The starting design is an 84-residue helical minibinder aimed at the epsilon subunit of F0F1 ATP synthase from an Alphaproteobacteria bacterium. Nothing here is measured: every structure and every effect on binding is computed.

Target sequence: MTKLQFELVSPEGSVLSAQVDSVRVPSSEGEFGALARHSPLMAIIATARDADSPVILEVSNDGTISQYQIEGGFVDVTPLSVSVLATQITKL

Starting design: NRKELKKRLKLFEKFLKGEMKKLKKIQKGELDAEEYMKESEKTKKELEEMMKTASPEEYTILFLIREAIIIGQERVLELMKENQ

A model of the two together, with the target as the first chain:
Amino acid sequence: MTKLQFELVSPEGSVLSAQVDSVRVPSSEGEFGALARHSPLMAIIATARDADSPVILEVSNDGTISQYQIEGGFVDVTPLSVSVLATQITKL
Amino acid sequence: NRKELKKRLKLFEKFLKGEMKKLKKIQKGELDAEEYMKESEKTKKELEEMMKTASPEEYTILFLIREAIIIGQERVLELMKENQ
Repeated sequence: MTKLQFELVSPEGSVLSAQVDSVRVPSSEGEFGALARHSPLMAIIATARDADSPVILEVSNDGTISQYQIEGGFVDVTPLSVSVLATQITKL
Repeated sequence: NRKELKKRLKLFEKFLKGEMKKLKKIQKGELDAEEYMKESEKTKKELEEMMKTASPEEYTILFLIREAIIIGQERVLELMKENQ
């Protein structure tokens, strides 16, 4: 299984930099999954409507799902990498 | 503060959509890649100066814009190599 490089970054620094299997991204145009060899794209991260409707990023690696609550930002996808840059990131 | 953040994020969204449009034009040969690199570097430097005195709210949005410019520049450099 081909891994992709995942970068999760806030203004305070890098939160995660790792090789992972996939990332599920909550974009403003809909949720999508990024795997290795995904075509290049840039997308706006969905914005939470309120505190009761958080925006969740999911990272899958070796059968384990990790979840992060994120606020405002964007994602950059290439065939080998996914970079999520957000104003605030909290691991759940 | 959430209302203000949403306002600032809409401005960033407009900026990003403009940048994506420019990248598509460069790929089609409809916009000069070297001119894009020159203008984006100037904008990046201006943003870096603003970030030195920015409030926390301003800094967060300027950070996103700067990172988007860097990523866009990387994409253009790759396109310039492919169009040799």

The binder lays helices 1 and 3 across the target's strands. From helix 1, Leu9 meets target Gly72, while Phe12, Glu13, Leu16 and Met20 cover target Met42, Ile44 and Phe74. From helix 3, Tyr59, Thr60, Phe63 and Leu64 lie over target Pro11, Leu85 and Thr87. Further along, binder Ala68 and Ile71 reach target Phe74, and binder Arg75 forms a salt bridge with target Asp76.

Problem: What is your call on E13M + L16G: keep, cut, or indifferent?

Solution: Cut; predicted binding worsens sharply. Binder Glu13 rests on target Ile44, and Leu16 on Ile44 and Phe74, but the mutant has no reliable placement. Glycine removes a hydrophobic side chain and tends to destabilize helices, a plausible cause, though Met13 may contribute.

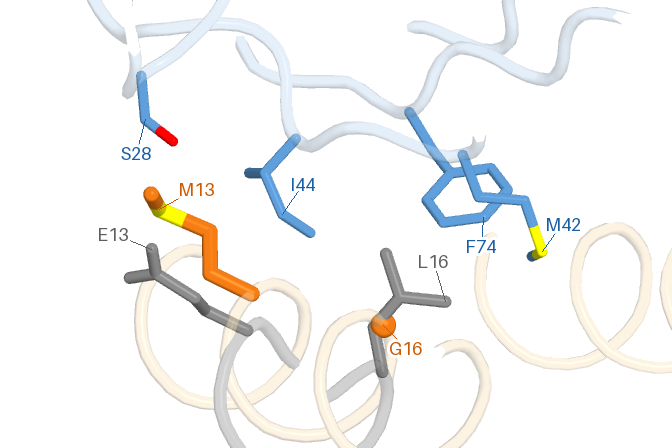
E13M + L16G near target Met42, Ile44 and Phe74, with old side chains gray, new ones orange and target residues blue. The close-ups each come from a single predicted structure, whose polar contacts are dashed; only those that persist from model to model count as bonds in the text.

Problem: Would E13W + I71N be expected to bind less well than the running best?

Solution: Yes, much weaker binding is predicted, and the mutant cannot be placed with confidence. Binder Ile71 lies against target Met42, Phe74 and Asp76, a largely nonpolar spot that may suit asparagine poorly. Tryptophan at 13 could also crowd target Ile44.

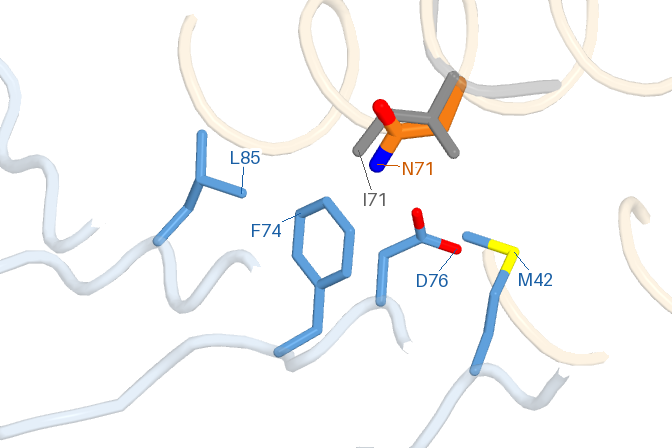
I71N, overlaid on the earlier design's pose, near target Met42, Phe74 and Asp76.

Problem: Does T60A hurt binding?

Solution: No, it is predicted to help greatly, and this mutant becomes the running best. Binder position 60 in helix 3 touches target Thr87 before and after, while binder Leu64 gains a contact with target Ala86. Alanine is smaller than threonine and favors helices more, so it may let the helix settle closer.

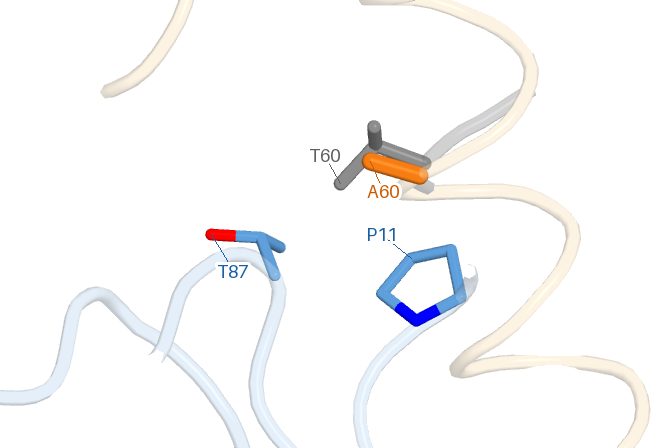
T60A beside target Pro11 and Thr87.

Problem: Does L16F + A68F do anything to binding at all?

Solution: Yes, it strengthens predicted binding, and both substitutions join T60A in the running best. Binder Phe16 keeps leucine's contacts with target Ile44 and Phe74 and adds Met42 and Ala43. Binder Phe68 reaches Met42 as well as Phe74, and Lys6 gains packing against target Arg49. Fuller coverage of the hydrophobic patch is a likely reason, but neither ring can claim sole credit.

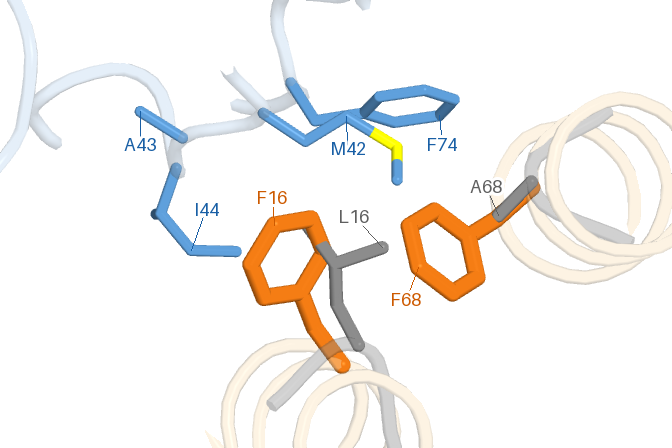
L16F + A68F with target Met42, Ala43, Ile44 and Phe74.

Problem: Keep, cut, or indifferent: what do you say to I61Y + F63Y?

Solution: Cut; computed binding falls steeply. Binder Ile61 only grazes target Thr87, and Tyr61 makes no lasting contact. Binder Tyr63 retains target Ser10, Pro11 and Leu85 but loses Val9. Its hydroxyl may fit that site badly, or the bulkier Tyr61 may disturb the binder's own packing.

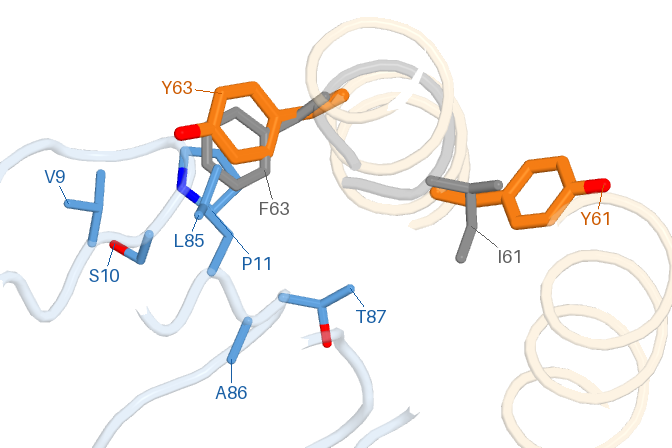
I61Y + F63Y near target Val9, Ser10, Pro11, Leu85 and Thr87.

Problem: Is E57D + L77R predicted to bind less well than the running best?

Solution: No, comparable binding is expected. Neither helix 3 position holds a steady contact with the target, before or after, which probably explains why a shorter acid and a new positive charge pass unnoticed. The pair is not carried forward.

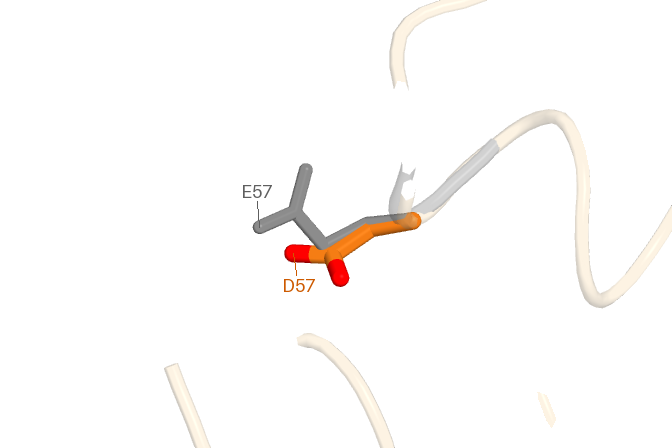
E57D, with no target residue close enough to draw.

Problem: Does R8Y + E57D hurt binding?

Solution: No, predicted binding is essentially unchanged, and the running best stays. Binder positions 8 and 57 remain off the interface. Binder Lys6 loses its packing and backbone hydrogen bond with target Arg49, suggesting that this loop contact is worth little.

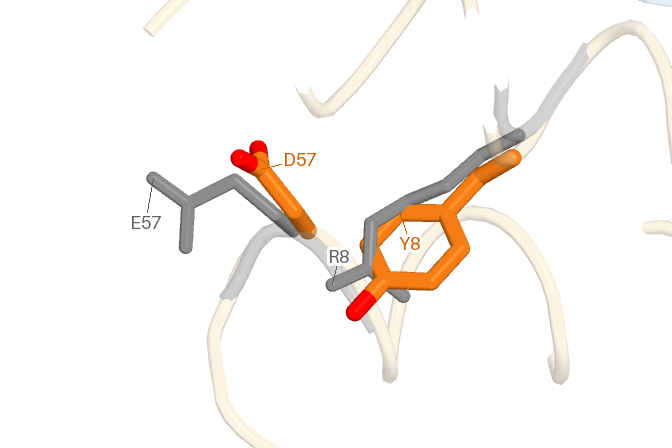
R8Y + E57D, with no target residue in drawing range.

Problem: Does R2S + L64F have any effect on binding?

Solution: Yes, it weakens predicted binding severely, leaving no dependable pose. In the running best, binder Arg2 hydrogen bonds to the backbone of target Ala48, touches Asp50 and forms a salt bridge with Glu71. Binder Leu64 nestles among target Gly73, Phe74, Leu85, Ala86 and Thr87. A rigid ring may not fit that space, although the shortening at position 2 clouds the attribution.

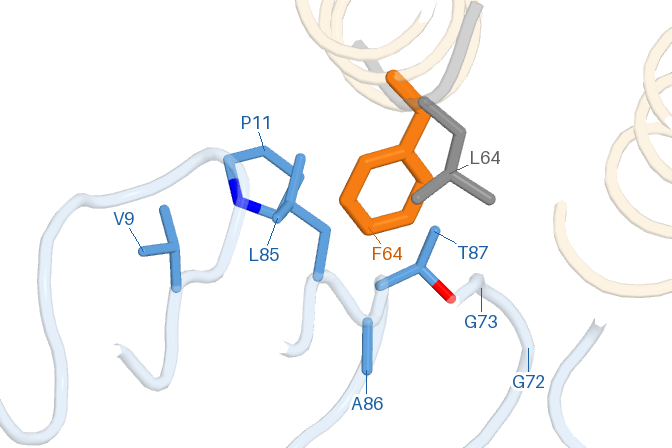
L64F near target Gly73, Leu85, Ala86 and Thr87.

Problem: Give me a call on F16Y + Y59E: keep, cut, or indifferent?

Solution: Cut; modelled binding is far poorer, and the binder's position becomes uncertain. Tyrosine at 16 brings a hydroxyl to the patch around target Met42, Ile44 and Phe74. Glutamate at 59 replaces a ring resting on target Pro11 with a charge. Either could spoil a nonpolar contact.

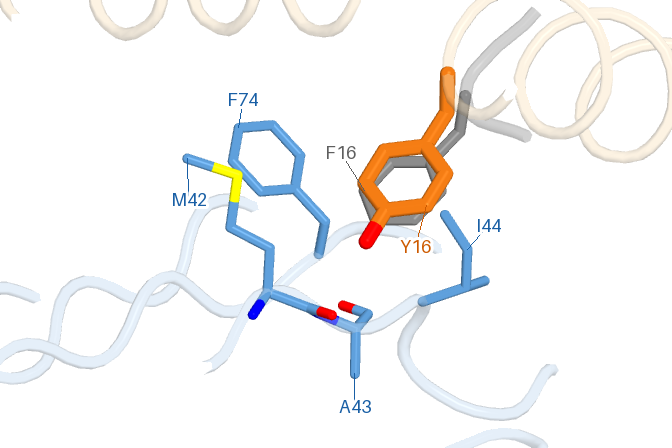
F16Y with target Met42, Ala43, Ile44 and Phe74.

Problem: Is weaker binding expected from F63L + F68H than from the running best?

Solution: Yes, far weaker binding is predicted, with no trustworthy complex to inspect. Leucine may be unable to span target Val9, Ser10, Pro11 and Leu85 as binder Phe63 does. Histidine at 68 meanwhile offers a polar ring to the greasy target Met42 and Phe74. Their effects cannot be separated.

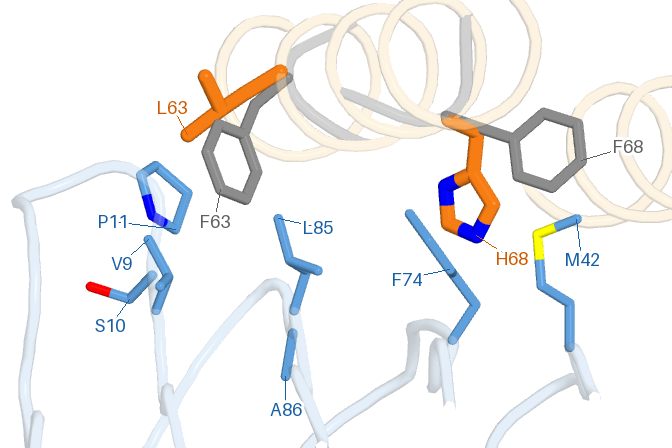
F63L + F68H, overlaid on the earlier design's pose, near target Pro11, Met42, Phe74 and Leu85.

Problem: Does F63Q hurt binding?

Solution: Yes, the prediction is that it hurts badly, and no convincing pose emerges. This lone substitution isolates binder position 63. A flexible polar amide presumably cannot replace a flat hydrophobic ring against target Val9, Pro11 and Leu85. The tyrosine and leucine mutants, though paired with other changes, are consistent with a preference for phenylalanine.

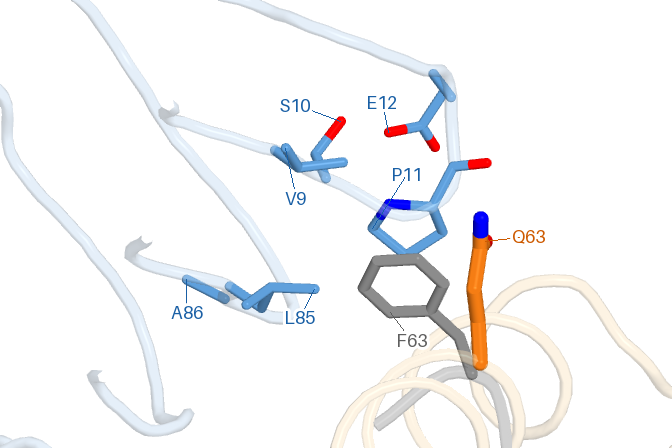
F63Q, overlaid on the earlier design's pose, near target Val9, Ser10, Pro11 and Leu85.

Problem: Does L9A + L64M do anything to binding?

Solution: Yes, computed binding drops heavily, and the mutant finds no secure seat. Alanine at 9 may be too short to reach target Gly72. Methionine at 64 stays hydrophobic but lacks leucine's branched shape, which may matter between target Gly73 and Leu85. Either or both could be responsible.

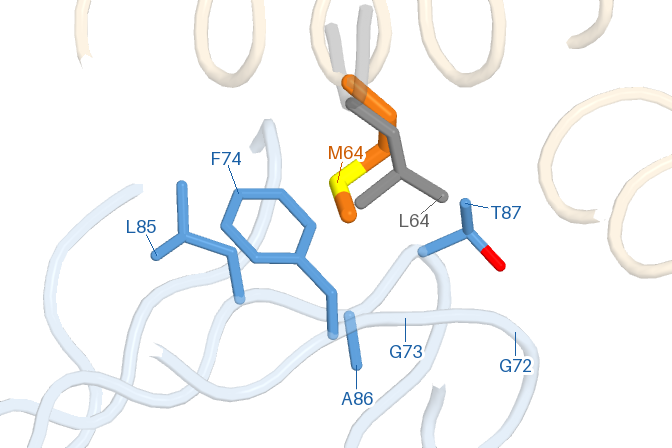
L64M near target Gly73, Phe74, Leu85 and Thr87.

Problem: How would you call E67S: keep, cut, or indifferent?

Solution: Indifferent; predicted binding is flat, so Glu67 stays. This helix 3 glutamate leans on target Leu85, whereas serine touches Phe74 instead. With no salt bridge at stake, the position seems to need neither the charge nor the length.

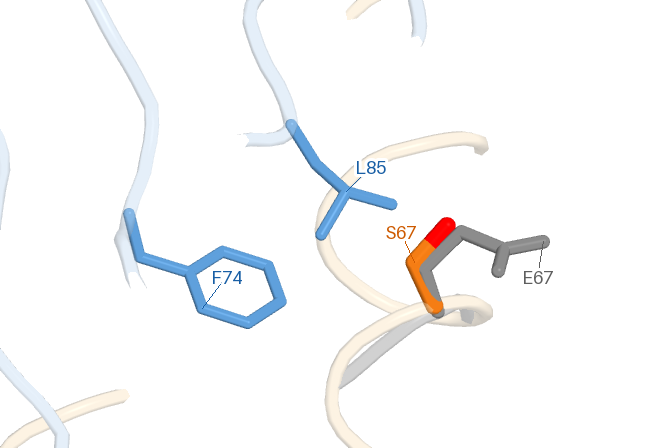
E67S beside target Phe74 and Leu85.

Problem: Would K6D + R75L be predicted to bind less well than the running best?

Solution: Yes, much weaker binding is expected, without a credible pose. Binder Lys6 contacts target Arg49, and binder Arg75 now rests on target Met42 rather than pairing with Asp76. Those contacts alone hardly explain so large a loss. Both substitutions remove positive charge, which might matter near acidic target residues such as Asp50, Glu71 and Asp76.

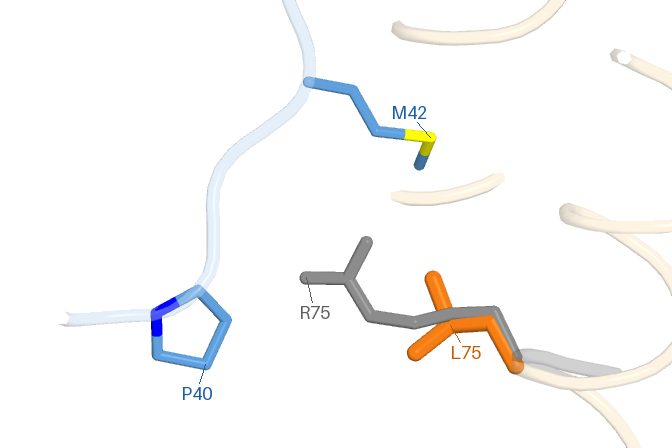
R75L, overlaid on the earlier design's pose, near target Pro40 and Met42.

Problem: Does G18E harm binding?

Solution: No, modelled binding is essentially unchanged, and the substitution is not retained. Binder position 18 in helix 1 has no steady target contact with either residue. Glutamate generally suits a helix better than glycine, but no benefit shows here.

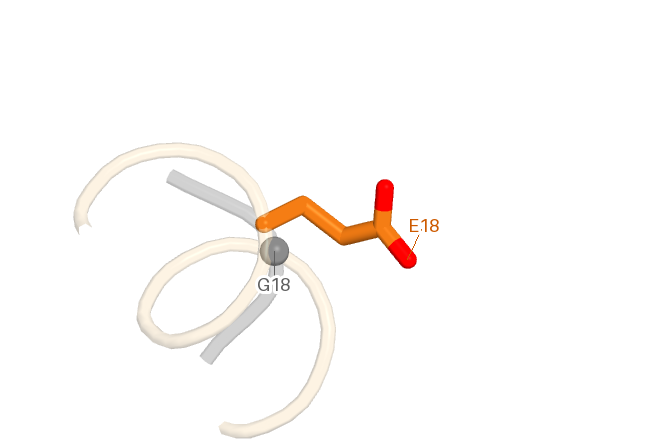
G18E, with no target residue near enough to show.

Problem: Does R2K do anything to binding at all?

Solution: Not really; it is predicted to be neutral, and Arg2 stays. Lysine gives up arginine's contacts with target Ala48, Asp50 and Glu71, and binder Lys6 lets go of target Arg49. This polar network therefore looks dispensable, at least with the charge preserved. That shifts suspicion in R2S + L64F toward the phenylalanine, without proving it.

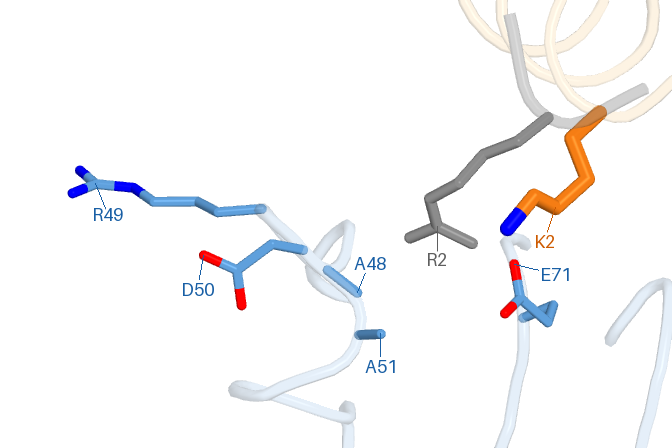
R2K near target Ala48, Arg49, Asp50 and Glu71.

Problem: Your call on L9Q: keep, cut, or indifferent?

Solution: Cut; predicted binding worsens. Binder Gln9 still touches target Gly72, but binder Phe12 loses target Ile44 and Lys6 no longer packs against Arg49. A polar amide probably covers this spot less well than leucine and may shift helix 1.

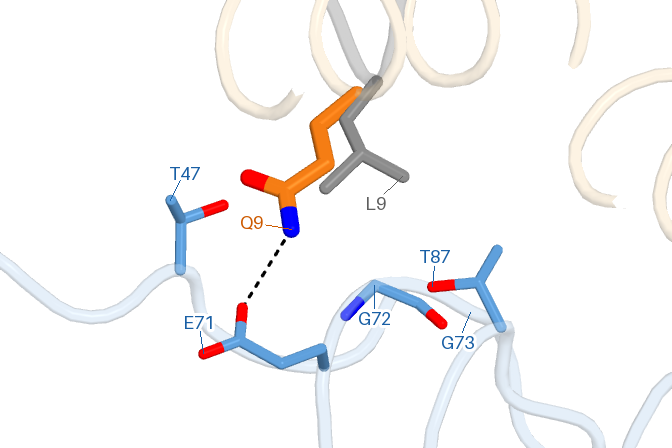
L9Q near target Thr47, Glu71 and Gly72.

Problem: Is F68V expected to bind less well than the running best?

Solution: No, comparable binding is predicted, and Phe68 stays. Valine still reaches target Met42 and Phe74, while binder Glu67 gains Phe74 and Lys6 loses its packing on Arg49. A modest hydrophobic side chain seems sufficient here, so the gain from L16F + A68F apparently does not require a ring at 68.

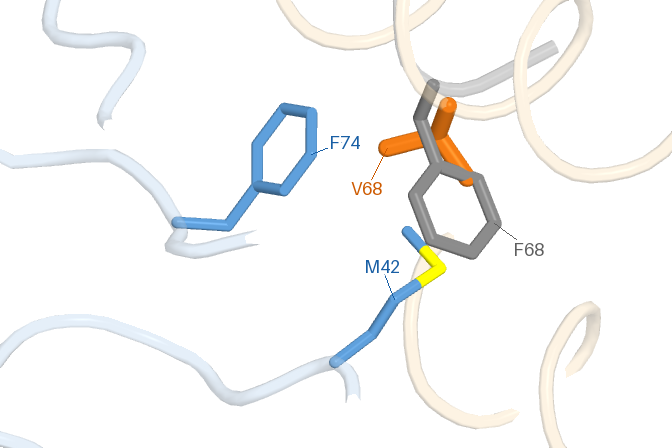
F68V beside target Met42 and Phe74.

The best design overall is T60A + L16F + A68F. It has a confidently modelled interface and is predicted to bind far better than the starting design.

Final design: NRKELKKRLKLFEKFFKGEMKKLKKIQKGELDAEEYMKESEKTKKELEEMMKTASPEEYAILFLIREFIIIGQERVLELMKENQ

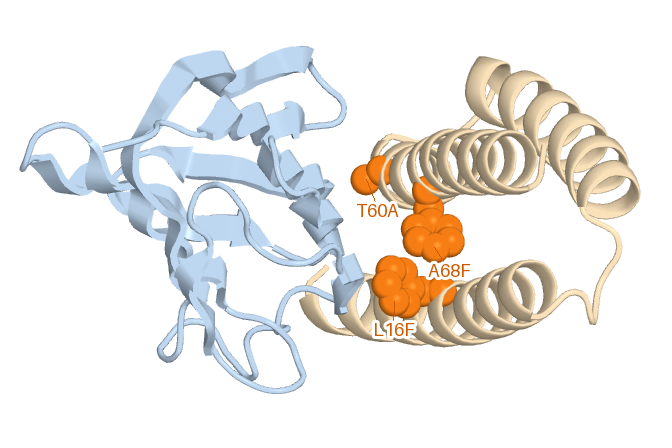
The whole final complex, with the target pale blue, the binder pale orange and side chains that differ from the start as orange spheres.

The predictions favor a binder that covers two neighboring hydrophobic areas on the target's strands. Over target Pro11, Leu85 and Thr87, they favor a small alanine at binder position 60 and phenylalanine at 63, both supported by single substitutions. Leucine looks the safest choice at 64, although its replacements appear only in pairs. Over target Met42, Ile44 and Phe74, they favor phenylalanine at 16 together with a nonpolar residue at 68, where valine does about as well as phenylalanine. Leucine at 9 is preferred against target Gly72.

The predictions argue against glutamine at binder positions 9 and 63. Less certainly, because the evidence comes from pairs, they discourage polar side chains at 16, 68 and 71, glycine at 16, glutamate at 59, and removing the positive charges at 6 and 75 together. Binder positions 8, 18, 57, 67 and 77 tolerate the substitutions tried, and the hydrogen bonds to the target's loop around Arg49 appear to matter much less than a close hydrophobic fit.